Biochemist: The target here is an RNA-binding protein from Eubacteriales, and the binder is a nanobody. The covered surface is a patchwork: strand residues that are mostly small or greasy, a proline near the chain's start, a loop with an acidic residue, and a second loop where glycine, glutamate, proline, valine and threonine follow one another. Everything we say about structure and binding comes from computed predictions, not from measurements. Both chains are numbered sequentially from their first residue.
Target sequence: MASVQPYEIVLSLAGHDKGNLFCVIGAEGDFLLLADGKERKLDAPKRKRMKHVRGVGTSAHPAIARLQRGEPVTDRALRQALAAFRVSDPDRRRQSSCRKKI
Starting nanobody: QVQLQESGGGLVQAGGSLRLSCAASGTTIRWLAMGWYRQAPGKQREWVAGISYEGDPYYADFVKGRFTISRDNAKNTVFLQMNSLKPEDTAVYYCNRGGLWNPNSKGPWGKGTQVTVSS

Here is the predicted structure of the unmutated complex.
């Protein structure tokens, strides 16, 4: 199945943010607009090439459902949705323990 | 790069109707939920309506039953049909992608279109 859809959760495969999870909130040609509610907020998303991400699933979290409906969503709610997504998959929790710090 | 151009506003008497349009460029909207927002003088920008990329509409409580949001993805355009207008609907109206709640959101924002409803 295609792994990159609107409002899907994706994993960055390249660059400084390799290993980070994002929600897809837009697209421009070969680029996706990505937000995590932390480093890349909903009103200032990251622009990243499709080939540098992989779709890793959809979320049933209420914040994602509101995004899909075009309803207001806070960055905190988006952070909560991504945190819940990580907890639902133990292998993704291991990925989030990357040593990279400041 | 992304540009949003709102139009269709004007002066109308209470009870009247207006149809707003929002033409987007620099991005395609067909994969996006889209939204209409408004800002009255001295107030923060507030969400009015949203539409999923599949075309399902959603409305703030204060406008349900009077407004209809729609989209034409082939024209990269979103619409807001406003009926039964009231003086409290007076505001500058903006479109953008859906999901924006923060009135301090940066861009891209268009110039908006003024709606003025006289009693």

Biochemist: How does the starting nanobody sit on that surface?

Structural biologist: In the model, all three CDRs take part. In CDR1, the binder's T27 side chain hydrogen-bonds to the backbone of target A27, W31 rests on target P6, L32 covers target G26, and the backbone of A33 hydrogen-bonds to target Y7. In CDR2, Y53 touches P6 and Y58 lies on R69. Framework W47 reaches G70, E71 and P72. In CDR3, R97 bonds to the backbone of L42 and packs against P45, G99 pairs backbone to backbone with V73, L100 and S105 contact D43, and W101 covers P72, V73 and T74.

Biochemist: Start with CDR1. Does L32V with A33R confer improved recognition of the target?

Structural biologist: No, predicted recognition worsens greatly, so the starting design remains the running best. L32 had covered target G26, and A33 had offered its backbone to Y7. Neither new residue is placed confidently, so the new contacts can't be read. Arginine is much larger than alanine and charged, which may be the trouble, but the two changes aren't separated.

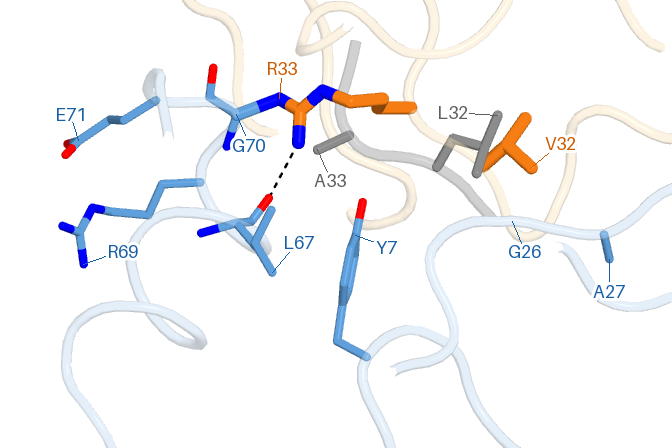
Close-up of L32V and A33R, with old side chains gray, new ones orange, and target residues including Y7, G26 and R69 in blue. These views use one predicted model apiece and draw its polar contacts as dashes; some don't hold up in repeat predictions, and the text doesn't count them.

Biochemist: Where does the I51S variant, in CDR2, land relative to the running best?

Structural biologist: On par, by prediction, and it isn't carried forward. I51 only grazes target R69, and so does the serine. With so little side-chain contact at stake, swapping a greasy residue for a small polar one probably matters little.

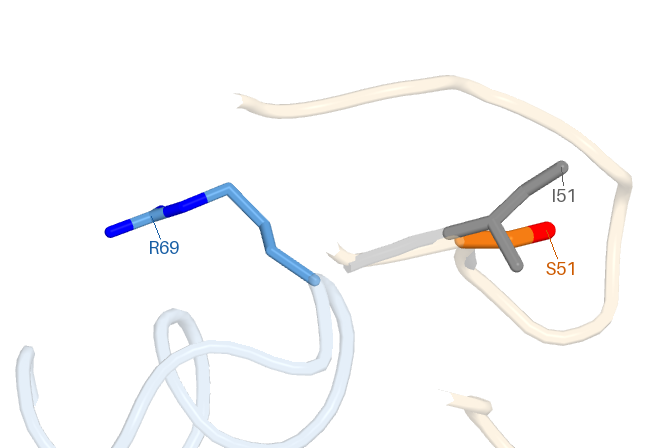
Close-up of I51S beside target R69.

Biochemist: Is L32I with W101Y, one change in CDR1 and one in CDR3, expected to be affinity-enhancing or affinity-reducing?

Structural biologist: Expected to be enhancing, so both changes carry forward into a new running best. Yet the contacts look the same: I32 still covers target G26, and Y101 still lies across P72, V73 and T74. Tyrosine keeps an aromatic ring while adding a hydroxyl, but the contacts don't show why the pair gains, or which change matters.

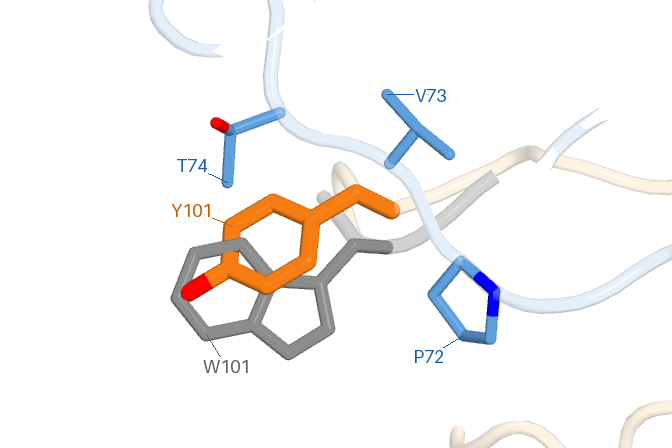
Close-up of W101Y beside target P72, V73 and T74.

Biochemist: Is the variant with G50A in CDR2 and R97W in CDR3 predicted to bind the target more strongly?

Structural biologist: No, it appears to bind much more weakly, and the running best stands. A50 gains contact with target G70, while W47 loses its hydrogen bond there. R97 had bonded to the backbone of L42 and packed on P45; W97 keeps P45 and adds L33, but the bond is gone. I'd infer that losing arginine's positive charge and hydrogen bond hurts here, though G50A came along too.

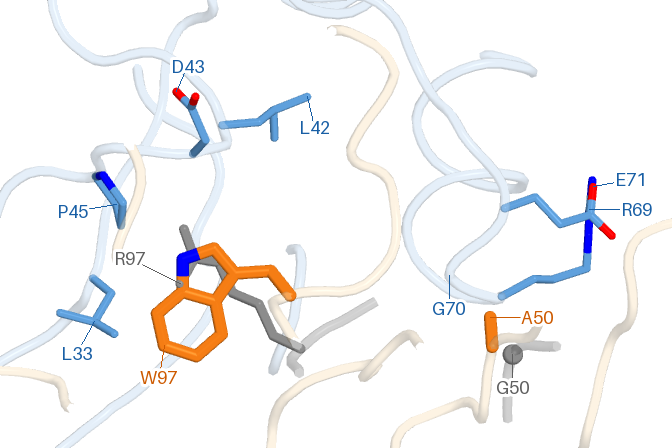
Close-up of G50A and R97W, with target residues including L33, L42, P45 and G70.

Biochemist: Here is G50A again, now with S52N, also in CDR2. Could this pair cost the binder some of its grip on the target?

Structural biologist: No, the predicted grip stays as before, and neither change is kept. A50 again packs on target G70, and W47 again loses its bond to that residue's backbone. N52 makes fuller contact with R69 than S52 did, and G99 gains a backbone bond with G70. These gains and losses may simply offset. The result also shifts suspicion in the previous variant towards R97W, since G50A is tolerated in this company.

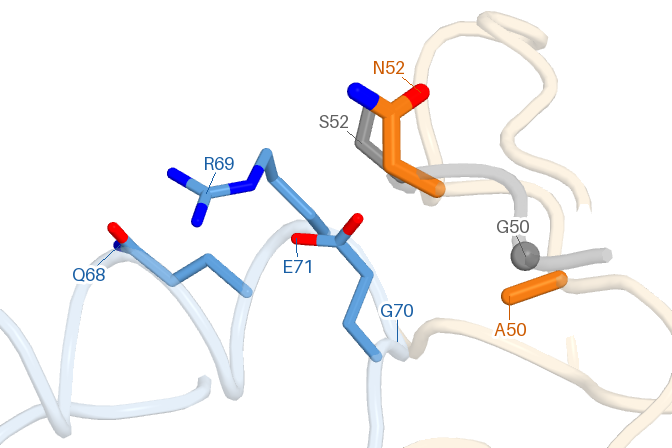
Close-up of G50A and S52N, with target Q68, R69, G70 and E71.

Biochemist: Does I32L with L100H, in CDR1 and CDR3, compromise binding relative to the running best?

Structural biologist: Yes, the prediction is that it compromises it badly, so I32 and L100 stay. L32 still covers target G26, and H100 still packs on D43. The G99 backbone bond moves from V73 to E71, while A33 gains contacts with Y7 and Q68. Histidine is more polar than leucine, which may suit this spot less well, but the pair leaves the cause open.

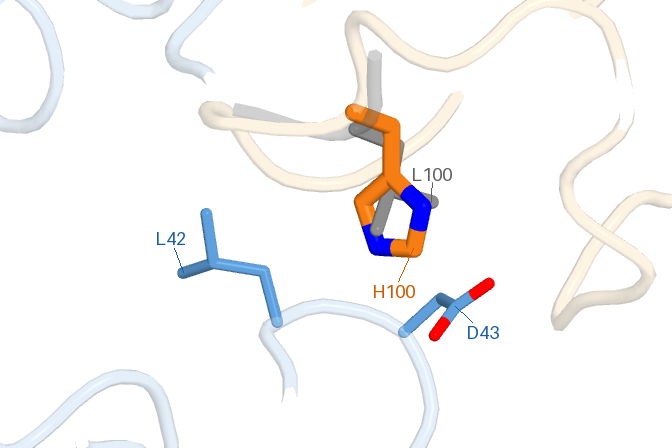
Close-up of L100H beside target L42 and D43.

Biochemist: Does Y53F in CDR2 with Y101N in CDR3 confer improved recognition of the target?

Structural biologist: No; predicted recognition is unaffected, and the running best is unchanged. Y53 had packed on target P6, whereas F53 only brushes Y7 and Q68. N101 holds P72 and V73 but gives up T74. Apparently this pair can shed some contact without a net cost, so an aromatic ring at 101 isn't strictly required in this setting.

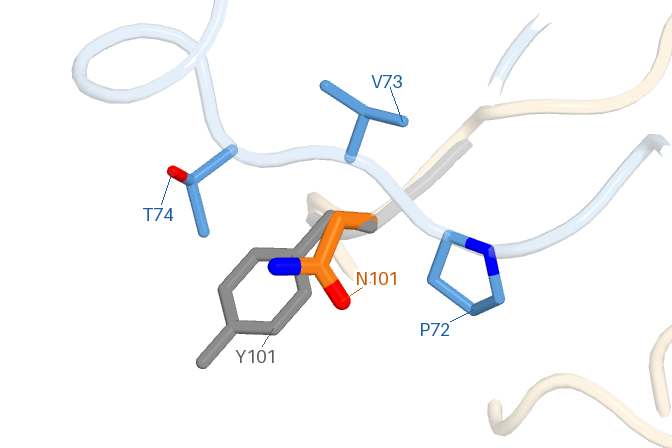
Close-up of Y101N beside target P72, V73 and T74.

Biochemist: Staying in CDR3, where does the L100A and Y101W variant land relative to the running best?

Structural biologist: Far below it, by prediction, so neither change is kept. A100 barely reaches target D43, which L100 had packed against, and W101 holds only P72 of the three residues Y101 covered. G99 loses its backbone bond with V73, and S105 leaves D43. Alanine's small size probably explains the weaker contact at 100, but the overall loss belongs to the pair.

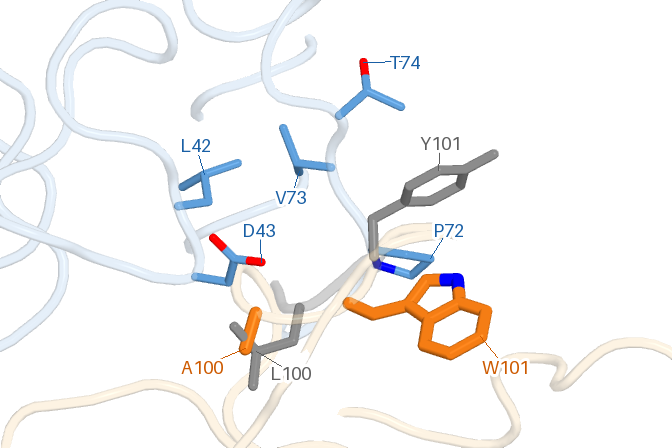
Close-up of L100A and Y101W, with target L42, D43, P72, V73 and T74.

Biochemist: Is T28N in CDR1 with G98S in CDR3 expected to be affinity-enhancing or affinity-reducing?

Structural biologist: Expected to be reducing, so the running best holds. On paper, S98 gains plenty: hydrogen bonds to target Y7 and to the backbone of L67, plus packing on L67 and G70. N28 merely touches A27. But G99 loses its backbone bond with V73, and S105 loses D43. Perhaps even a small side chain at 98 disturbs its neighbors, though T28N may contribute.

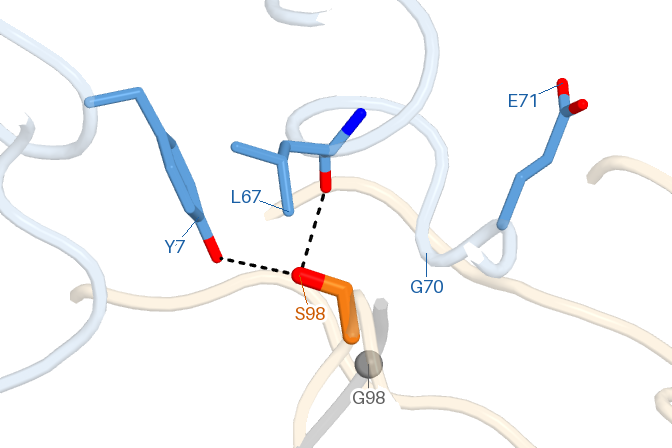
Close-up of G98S, with target Y7, L67, G70 and E71.

Biochemist: Next door, is the G99K variant predicted to bind the target more strongly?

Structural biologist: No, it appears to bind far more weakly, and G99 stays. This is a single change, so the predicted loss is its own. G99 pairs backbone to backbone with target V73; K99 has no confidently placed contacts. A long, charged side chain where there was none is probably too much for this close approach.

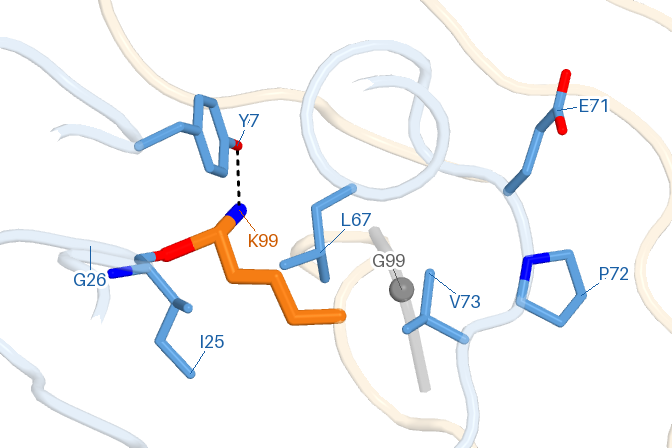
Close-up of G99K, with target residues including Y7, L67, P72 and V73.

Biochemist: Could Y53D with Y101W, in CDR2 and CDR3, cost the binder some of its grip on the target?

Structural biologist: Yes, the predicted grip loosens severely, and both tyrosines remain. D53 only grazes target P6 and Q68, where Y53 had packed on P6. W101 keeps P72, V73 and T74, and W31 even gains Q5, V24 and G26. A charged aspartate is a poor stand-in for a ring against proline, which may contribute, but Y101W is here too.

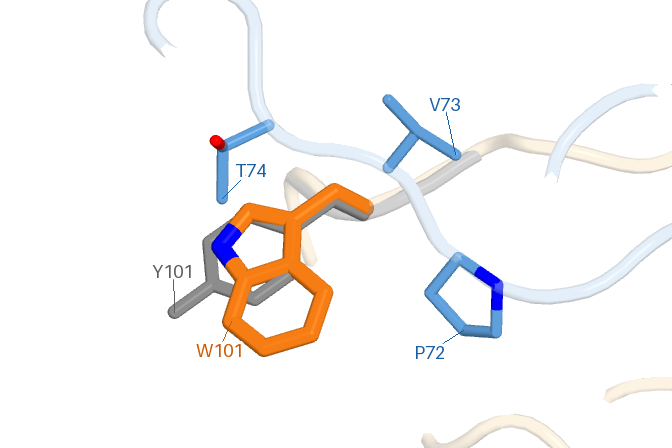
Close-up of Y101W beside target P72, V73 and T74.

Biochemist: Does G26R in CDR1 with R97L in CDR3 compromise binding relative to the running best?

Structural biologist: Yes, by prediction it compromises it heavily, so G26 and R97 stay. The whole pose shifts. R26 loses the slight touch G26 had on target E28, and L97 loses both the bond to L42's backbone and the packing on P45. Contacts from T27 to A27, L100 to D43 and Y101 to T74 also go. Leucine lacks arginine's charge and hydrogen-bonding ability, a likely factor, but G26R can't be excluded.

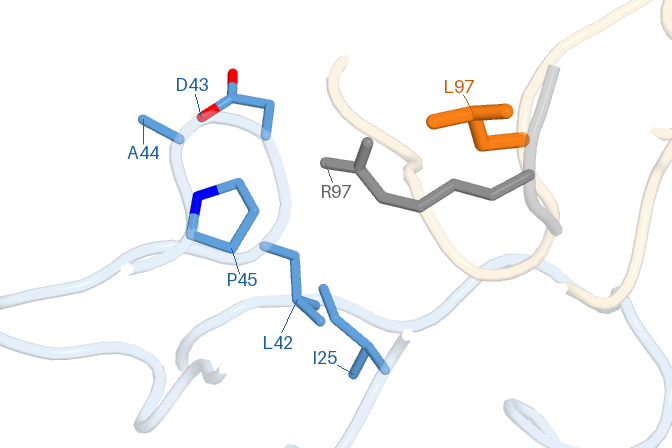
Close-up of R97L, with target I25, L42, D43, A44 and P45.

Biochemist: Does I29P in CDR1 with Y58T in CDR2 confer improved recognition of the target?

Structural biologist: Yes, predicted recognition improves, and both changes join the running best. I29 had no steady contact; P29 packs on target E28 and L33. T58 keeps R69, as Y58 did, and adds packing and a hydrogen bond to E71. Elsewhere, R30 and G99 gain backbone bonds with A27 and G70, and R97 gains one to the backbone of D43, while T27 loses its bond to A27. Threonine's small polar side chain seems to suit E71, but credit belongs to the pair.

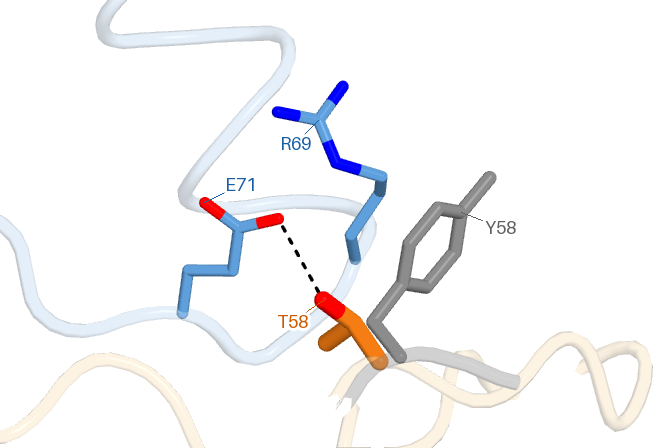
Close-up of Y58T beside target R69 and E71.

Biochemist: Back in CDR3, where does the G98T and Y101D variant land relative to the running best?

Structural biologist: Far below it, by prediction, so G98 and Y101 are retained. T98 hydrogen-bonds to the backbone of target G70 and E71, yet G99 loses its own backbone bonds with G70 and V73. D101 keeps P72 but drops V73 and T74. Aspartate's negative charge may be poorly suited to that largely uncharged stretch, though the changes remain entangled.

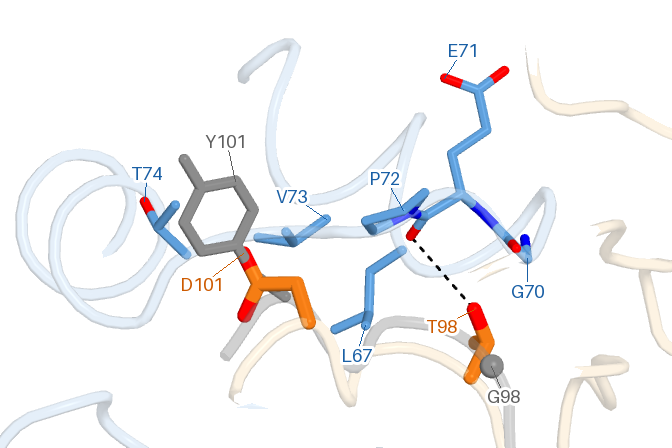
Close-up of G98T and Y101D, with target residues including G70, E71, P72, V73 and T74.

Biochemist: Is T28I, in CDR1, expected to be affinity-enhancing or affinity-reducing?

Structural biologist: Expected to be enhancing, so I28 enters the running best. This change stands alone, so the predicted gain is its own. But neither T28 nor I28 has a steady contact with the target, so the contacts don't explain it. An indirect effect on the loop is possible, but unproven.

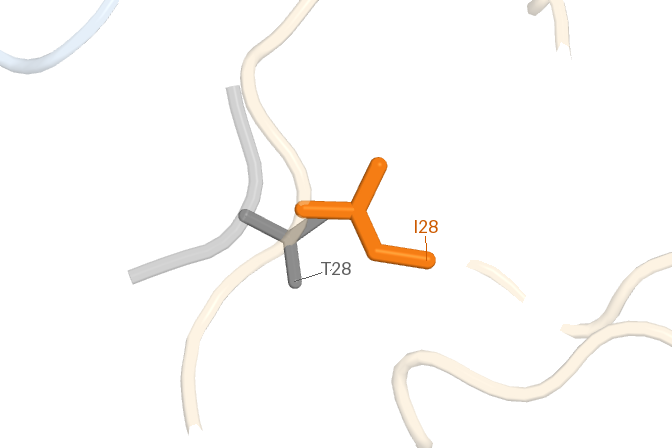
Close-up of T28I, with no target residue near enough to be drawn.

Biochemist: Is the variant with S52D in CDR2 and S105N in CDR3 predicted to bind the target more strongly?

Structural biologist: No, it appears comparable, and the serines stay. D52 packs on target R69, which S52 barely met, and N105 packs on D43 where S105 only touched it. Y53 also gains P6 and Y7. Opposite charges at D52 and R69 might be expected to help, but the extra contact brings no predicted net gain.

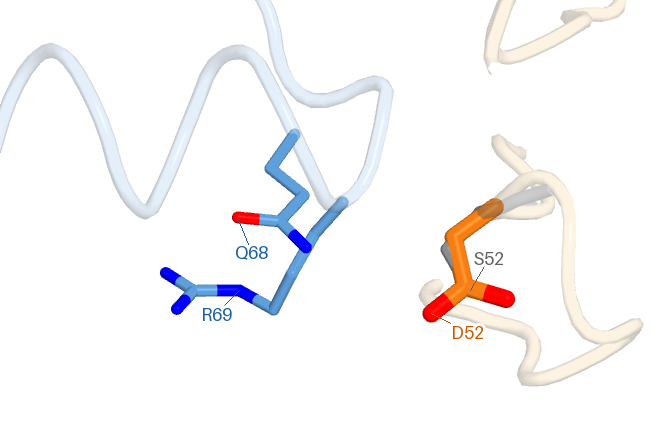
Close-up of S52D beside target Q68 and R69.

Biochemist: Could W31F with Y101F, in CDR1 and CDR3, cost the binder some of its grip on the target?

Structural biologist: Yes, the predicted grip loosens, and W31 and Y101 stay. In the running best, W31 packs on target P6, V24, G26 and A27, and its backbone bonds to Y7. F31 keeps all of that except V24. F101 holds P72 and T74 but loses V73. Phenylalanine is smaller than tryptophan and lacks tyrosine's hydroxyl, so either change could contribute.

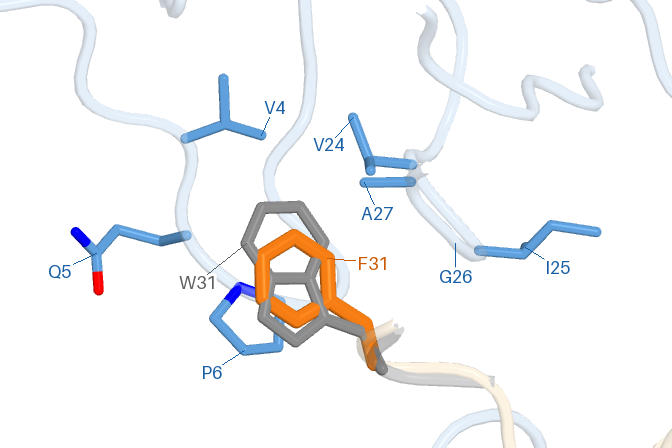
Close-up of W31F, with target residues including P6, V24, G26 and A27.

Biochemist: Does W31T with T58H, in CDR1 and CDR2, compromise binding relative to the running best?

Structural biologist: Yes, it's predicted to compromise it, so neither change is adopted. T31 keeps only target P6, losing V24, G26, A27 and the backbone bond to Y7. H58 still packs on R69 and E71 but no longer hydrogen-bonds to E71. Backbone bonds from R30 to A27 and G99 to G70 vanish, as does R97's bond to D43; T27 gains E28 and N102 gains D43. Threonine is too small to replace tryptophan's broad surface, a likely part of the loss.

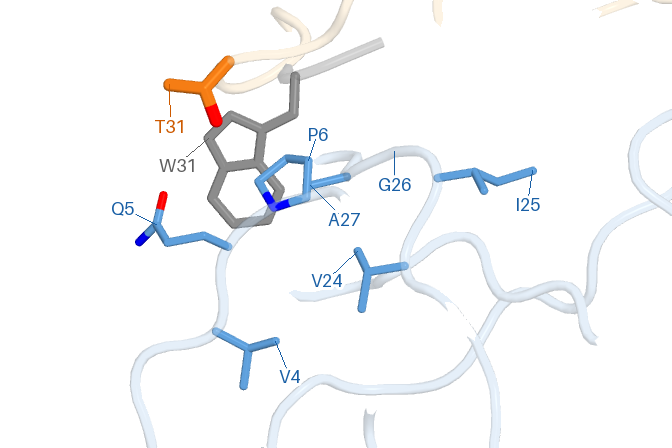
Close-up of W31T, with target residues including P6, V24, G26 and A27.

Biochemist: So which design finishes on top?

Structural biologist: The T28I variant, which also carries L32I, W101Y, I29P and Y58T. It is predicted to bind far better than the starting nanobody, with a confidently modelled interface.
Best design: QVQLQESGGGLVQAGGSLRLSCAASGTIPRWIAMGWYRQAPGKQREWVAGISYEGDPTYADFVKGRFTISRDNAKNTVFLQMNSLKPEDTAVYYCNRGGLYNPNSKGPWGKGTQVTVSS

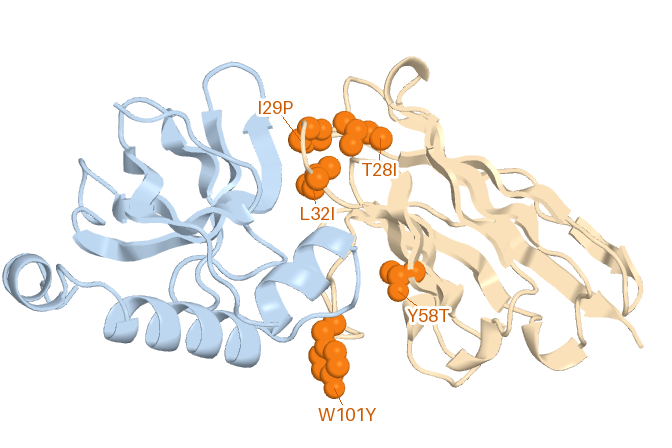
The whole final complex, target pale blue and binder pale orange, with side chains that differ from the start as orange spheres.

Biochemist: What, then, does this target want from a binder?

Structural biologist: The predictions favor a broad aromatic at binder position 31, where tryptophan covers target P6, V24, G26 and A27; phenylalanine and threonine both came with losses, though each had a partner change. At 97 they favor arginine, bonding to the backbone of L42 and D43 beside P45; tryptophan and leucine both fared much worse, again in pairs. At 99 they favor glycine, whose backbone meets G70 and V73, and lysine there is clearly disfavored on its own. Glycine also looks the safer choice at 98, because serine and threonine gained contacts but appeared only in weaker variants.

At 100, leucine against D43 is the cautious choice, since histidine and alanine each came with large losses. At 101, tyrosine over P72, V73 and T74 is favored; asparagine was tolerated in one pair, while aspartate, phenylalanine and a return to tryptophan all sat in weaker ones. Threonine at 58, meeting R69 and E71, and proline at 29, against E28 and L33, arrived together in a gain. Isoleucine at 28 helps by itself, for reasons the contacts don't show.

Positions 51 and 52 look forgiving, so extra contact with R69 is a poor guide there. Above all, avoid bulk or charge where the backbone comes close, and don't judge a change by its new contacts alone: several variants gained some and were still predicted to bind more weakly.